Client: The target is thioredoxin from Methanocaldococcus jannaschii: MVRVMVVIRIFGTGCPKCNQTYENVKKAVEELGIDAEIVKVTDVNEIAEWVFVTPGVAFDDVIVFEGKIPSVEEIKEELKSYLEGK

The starting minibinder is: SSYPAARAFFERLLRIVDENVPAAHARELAVRIFDQVEREGGLSGLTVDEFARIARSVADDHRDEFPEEDDDDIEQVVISGIALHREFLAAQ

Backbone model:
Amino acid sequence: MVRVMVVIRIFGTGCPKCNQTYENVKKAVEELGIDAEIVKVTDVNEIAEWVFVTPGVAFDDVIVFEGKIPSVEEIKEELKSYLEGK
Amino acid sequence: SSYPAARAFFERLLRIVDENVPAAHARELAVRIFDQVEREGGLSGLTVDEFARIARSVADDHRDEFPEEDDDDIEQVVISGIALHREFLAAQ
Repeated sequence: MVRVMVVIRIFGTGCPKCNQTYENVKKAVEELGIDAEIVKVTDVNEIAEWVFVTPGVAFDDVIVFEGKIPSVEEIKEELKSYLEGK
Repeated sequence: SSYPAARAFFERLLRIVDENVPAAHARELAVRIFDQVEREGGLSGLTVDEFARIARSVADDHRDEFPEEDDDDIEQVVISGIALHREFLAAQ
């Protein structure tokens, strides 16, 4: 079975800010104990289809962070809110 | 493209760069990208892929003018330009 509660996309070209965002997302998912697929989007043209500013984070097709490194706690709060409204 | 729409694009690109890109020469890179785009067909005359190629070429051609630690900031200017051009074309 490959069904997950959410697909989390992280937009960035592999820069330090984007790598830190990825690690914060991984930790938030682990701390909440949710079933998430985490995907890095690193191609510049593809990134530009989603965000104007990196790093960016989307839950499924909803952009939740753009132009900042969200903290683990910020990500956890947004995930809880997103999943409650799902 | 028409002057008001092209001006709005450029002002928004500069605002994004000013607010989000700390590298000292990022604004000048944005100016150079827009100038080259205008020479090569303007915002309306280019596809997104053509805009992206121009933006990357301008950034590459002027790379020596920026400190190496600014690579991420240069990429950010390019990404923001491409995203805005996609928005511009969708609004036509």

Consultant: All the structures and outcomes we discuss are computed predictions, with no experimental measurement behind them.

Client: The first candidate combines I16->Y, Q76->A and R86->K. Binder I16 grazes target F52 and V53, and binder R86 rests on target E49. Binder Q76 hydrogen-bonds to the target's F52 and T54 backbone and to T54 itself, and lies against V53. Would these mutations likely compromise the binder's predicted hold?

Consultant: Yes, likely by a wide margin. No reliable bound arrangement emerges. Trimming Q76 to alanine plausibly removes important contacts, but any of the mutations could contribute. The starting design remains our reference, the one we build on and compare against.

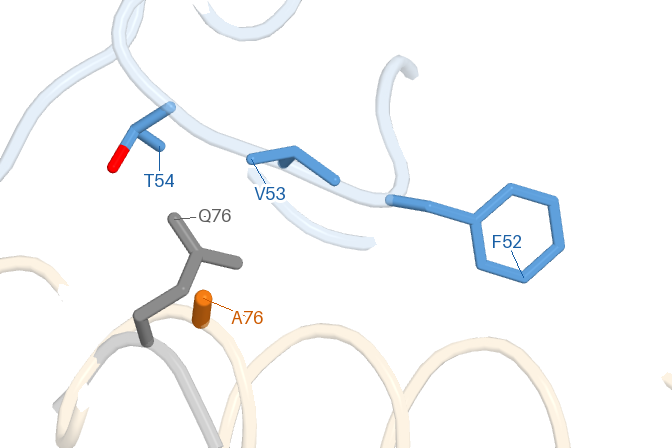
Q76->A beside target F52, V53 and T54, with the old side chain gray, the new one orange and target residues blue. Dashes in these pictures mark polar contacts in a single prediction; the discussion ignores those that don't recur across predictions.

Client: Binder I79, on helix 4, nestles against target V44, I47 and A48. Is the I79->W candidate predicted to hold on more tightly?

Consultant: Seemingly not; its modelled grip loosens sharply, so I79 stays. The binder can no longer be placed with confidence. This hydrophobic patch probably accommodates isoleucine but lacks room for tryptophan's broad, rigid rings.

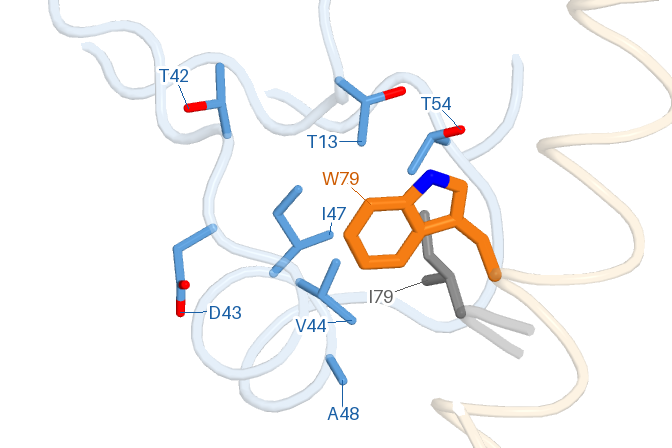
I79->W among target residues including V44, I47 and A48.

Client: Binder R56, on helix 3, only brushes target V44. Tell me what R56->H does to predicted affinity.

Consultant: It raises it in the prediction, and this candidate becomes the reference. H56 settles against target V44 and hydrogen-bonds to target N45. Binder E75 also gains packing and a hydrogen bond with target T13. The compact ring seems to suit this spot, offering a flat face to valine and a polar nitrogen to asparagine.

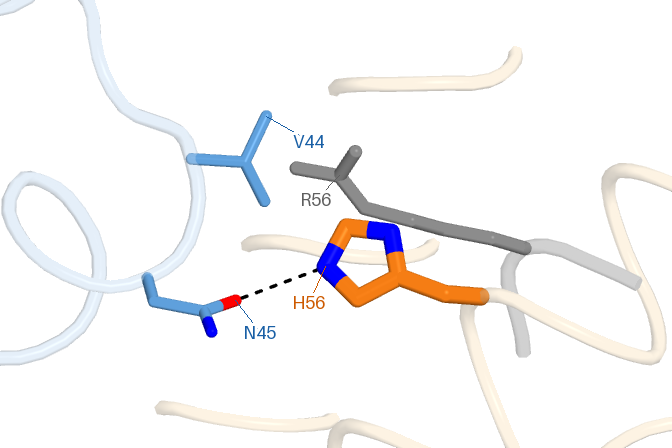
R56->H beside target V44 and N45.

Client: Binder E40, on helix 2, has no lasting contact with the target. If we make E40->D, do we lose predicted affinity?

Consultant: No, computed affinity is about the same. Aspartate keeps the negative charge and likewise makes no stable contact, which probably explains the indifference. The reference stands.

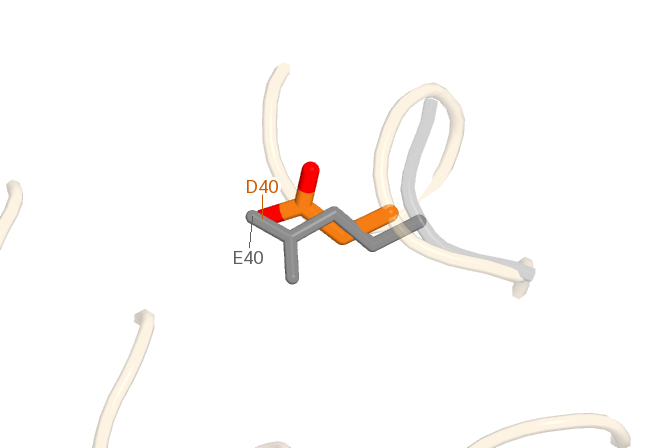
E40->D, with no target residue near enough to draw.

Client: Binder R12, on helix 1, lightly touches target F52. Characterise the predicted binding outcome of R12->W.

Consultant: Essentially unchanged binding is expected, so we keep R12. Tryptophan could in principle stack with a phenylalanine, but here it finds no consistent target contact. The position seems too peripheral to use an aromatic ring.

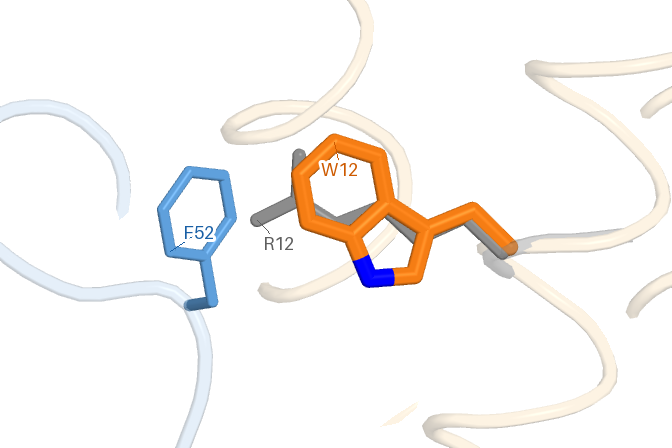
R12->W near target F52.

Client: Next come E40->D, D70->A and D72->S together. Binder E40 and the loop residue D70 lack stable target contacts, while D72, on helix 4, leans on target C15. True or false: these would boost predicted affinity.

Consultant: True, computed affinity goes up slightly, and all three enter the reference. D40 and A70 do not engage the target, and S72 only skims target C15, so the contacts don't explain the gain. Since E40->D alone is neutral, removing negative charge at 70 or 72 may help, though their effects cannot be separated.

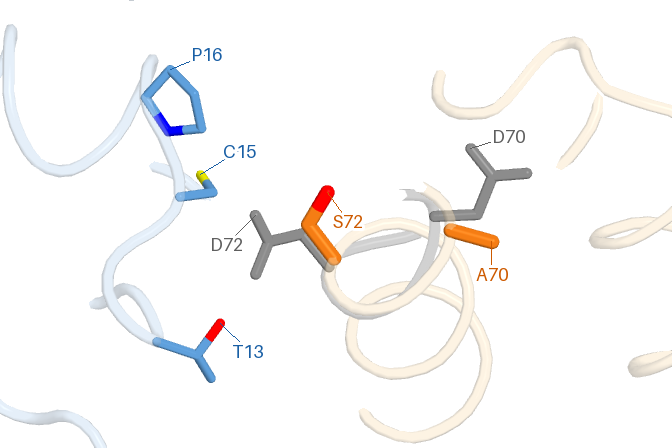
D72->S and D70->A with target T13, C15 and P16.

Client: Binder A52, on helix 3, just reaches target N45. Would A52->Y likely compromise the modelled hold?

Consultant: Yes, it is predicted to weaken, so the alanine stays. The tyrosine lies against target N45 and hydrogen-bonds to it, but binder E75 loses its packing against target V44. The larger side chain may nudge the binder out of position, costing more than its new contacts return.

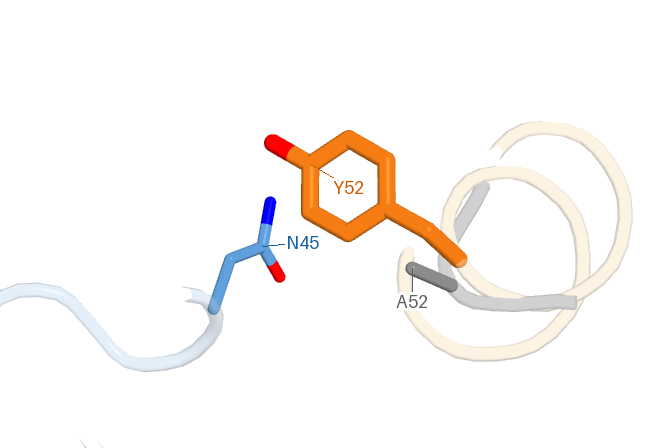
A52->Y beside target N45.

Client: Binder E87, on helix 4, sits against target F52. Does the E87->Q candidate hold on more tightly in the prediction?

Consultant: Seemingly not; its expected grip stays similar, and the reference keeps E87. Glutamine meets target F52 too. The two side chains are nearly the same shape, which suggests this contact does not depend on charge.

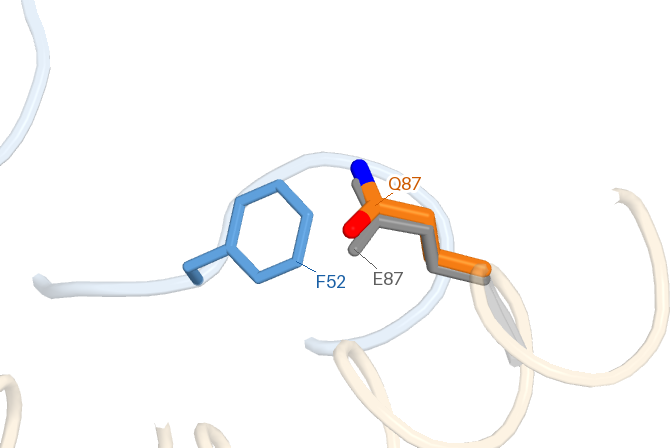
E87->Q beside target F52.

Client: Binder L13 on helix 1, and E50 and D64 on helix 3, make no sustained target contact. Tell me what L13->F, E50->Q and D64->R together do to predicted affinity.

Consultant: They raise the computed affinity, making this the new reference. None of the new residues engages the target, although binder S72 now sits more fully against target C15. Altered packing within the binder, or its reduced negative charge, might be responsible. The contacts leave the cause unclear, and no single mutation can take the credit.

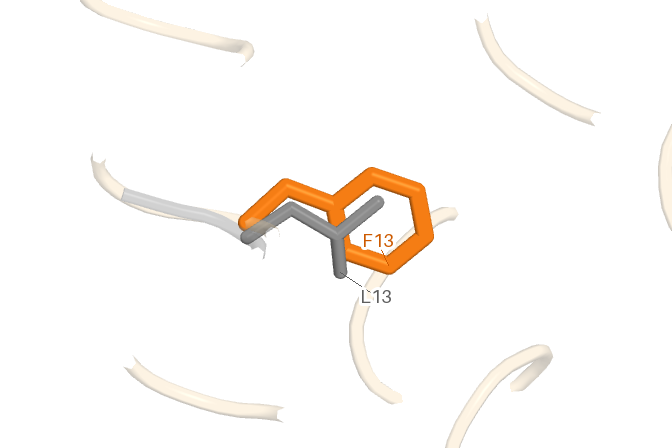
L13->F, with no target residue close enough to show.

Client: Binder F10, on helix 1, has no regular target partner, while binder S72 meets target C15 and binder E87 meets target F52. If we make F10->L, S72->A and E87->Q, do we lose predicted affinity?

Consultant: No, modelled affinity is roughly kept, and the reference is unchanged. L10 stays out of the interface, while A72 and Q87 preserve the respective contacts. Serine's hydroxyl therefore appears dispensable beside target C15.

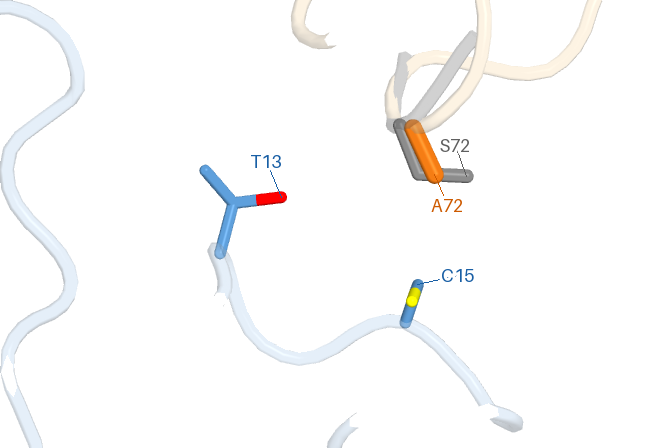
S72->A near target T13 and C15.

Client: Along binder helix 4, S72, I82 and R86 lie against target C15, A48 and E49 respectively, the last pair also forming a salt bridge. Characterise the predicted binding outcome of S72->W, I82->W and R86->N.

Consultant: Severely impaired binding is predicted, and none is carried forward. W72 loses its target contact, W82 hydrogen-bonds to target N45, and N86 merely grazes target A48, with the salt bridge gone.

Elsewhere, binder N20 leaves target V53, and binder H56 leaves target V44 and N45. Binder V48 takes up that pair, and binder I16 meets target F52. This suggests a shifted binder, perhaps through added bulk and lost charge pairing together.

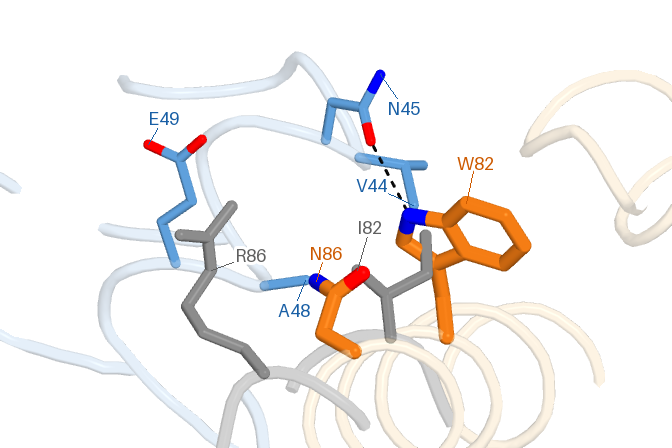
I82->W and R86->N with target V44, N45, A48 and E49.

Client: Binder H56 engages target V44 and N45, binder Q76 contacts target F52 through T54, and binder I82 covers target A48. True or false: H56->E, Q76->V and I82->A would boost predicted affinity.

Consultant: False; computed affinity drops steeply, so the reference stays. E56 still touches target V44 and V76 still touches target V53, but both positions lose their hydrogen bonds. A82 hardly reaches target V44 and A48.

Binder E75 and I79 lose packing with target V44 and A48 respectively, and binder S80 loses its hydrogen bond to the target's F52 backbone. New contacts from binder R12 and I16 to target F52, and from binder D49 to target N45, do not compensate. Shorter side chains may unseat helix 4, but the blame cannot be apportioned.

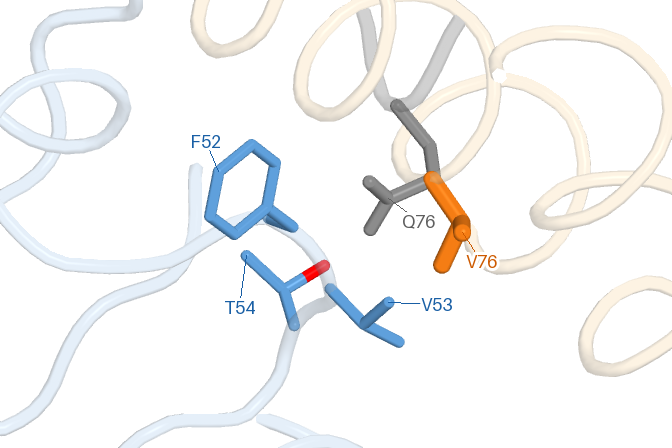
Q76->V beside target F52, V53 and T54.

Client: Now take Q76->M alone, replacing the binder glutamine that hydrogen-bonds to target F52 and T54 and rests on target V53. Would that likely compromise the predicted hold?

Consultant: Unlikely; the modelled hold stays about the same, and we retain Q76. Methionine gives up the hydrogen bonds but lies along target V53 and T54. Packing by a flexible side chain of similar length apparently compensates. Alanine and valine lack that reach, though both come with other mutations, so the comparison is only suggestive.

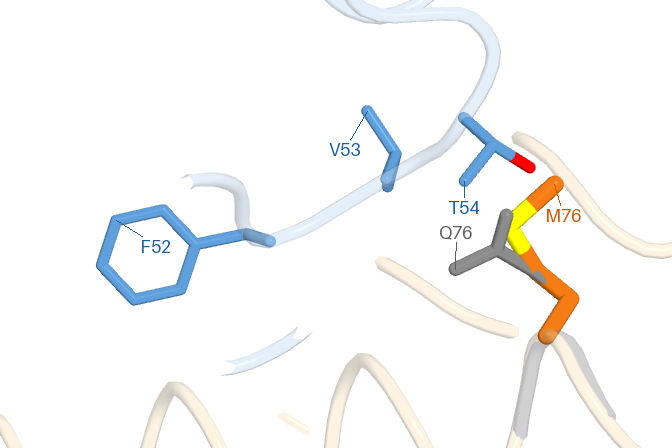
Q76->M beside target F52, V53 and T54.

Client: On helix 4, binder E75 hydrogen-bonds to target T13 and touches target V44. Binder V78 also meets that valine, and binder I79 sits on target V44, I47 and A48. Is a candidate with E75->Q, V78->Y and I79->Y expected to hold on more tightly?

Consultant: Seemingly not; its predicted grip loosens drastically, and the reference stands. There is no trustworthy bound structure from which to read contacts. Two tyrosines may overcrowd the patch around target V44. That would agree with I79->W, although this candidate does not isolate position 79.

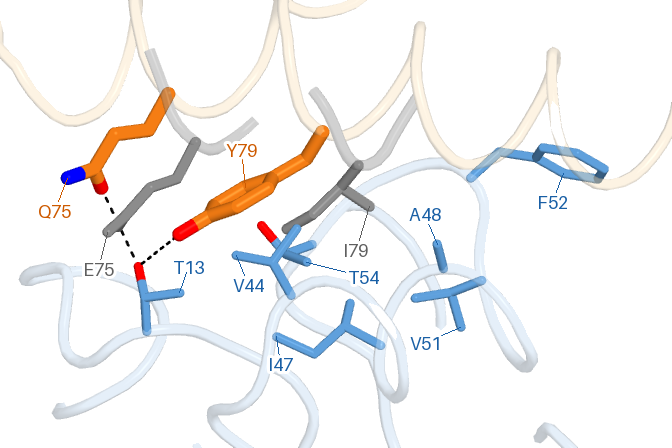
I79->Y and E75->Q among target residues including T13, V44, I47 and A48.

Client: Binder P22 lies in a loop without persistent target contact. Tell me what P22->E does to predicted affinity.

Consultant: It leaves computed affinity about unchanged, so P22 remains. Glutamate finds no target partner either, and the loop seems to tolerate the added charge and flexibility.

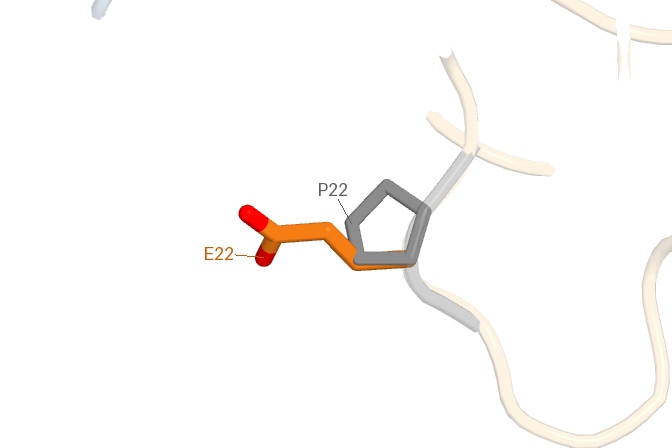
P22->E, with no target residue within drawing distance.

Client: Back to binder R12 and its glancing contact with target F52. If we make R12->M, do we lose predicted affinity?

Consultant: No, it is expected to stay about level, and the reference keeps R12. Methionine, like tryptophan, makes no lasting target contact here, which suggests that arginine's light touch contributes little.

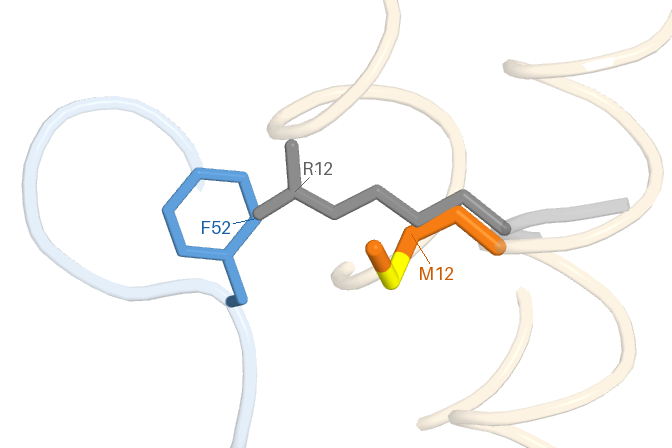
R12->M near target F52.

Client: Which candidate comes out best overall?

Consultant: The current reference, which carries L13->F, E40->D, E50->Q, R56->H, D64->R, D70->A and D72->S. It is predicted to bind far better than the start, and its interface is modelled with confidence.

Its sequence is: SSYPAARAFFERFLRIVDENVPAAHARELAVRIFDQVERDGGLSGLTVDQFARIAHSVADDHRREFPEEADSDIEQVVISGIALHREFLAAQ

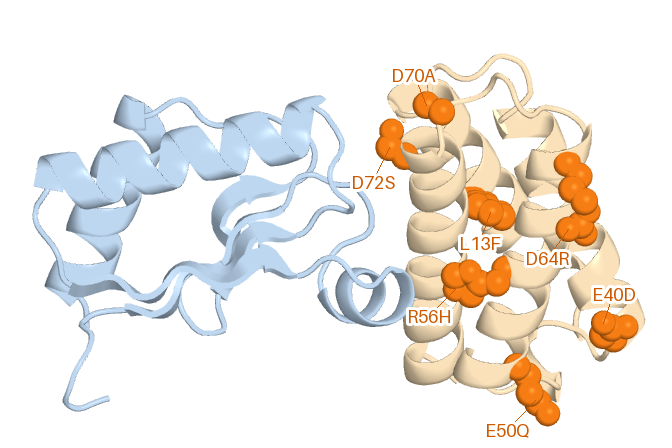
The whole final complex, with the target pale blue, the binder pale orange and side chains that differ from the start as orange spheres.

Client: What does this target want from a binder?

Consultant: The predictions favor a closely fitting helix 4. Binder V78, I79, I82 and A83 cover the target's V44, I47 and A48 patch with aliphatic side chains. Along the target's F52 to T54 loop, binder position 76 accepts glutamine or methionine, so reach seems to matter more than polarity. Binder S80 hydrogen-bonds to that loop's backbone, while binder A83, L84 and E87 surround target F52, with glutamine serving about as well at 87.

Around that core, the favored design has histidine at binder position 56 for target V44 and N45, the clearest gain from a single mutation. It pairs binder E75 with target T13, binder N20 with target V53, and the positively charged binder R86 with target E49. A small serine or alanine at binder position 72 suffices beside target C15.

The predictions argue against large aromatics at binder positions 79 and 52. Less certainly, because the mutations come in groups, they discourage bulk at 72, 78 and 82, short side chains at 76 and 82, and giving up the salt bridge at 86. Above all, they favor adding contacts only where the existing fit survives.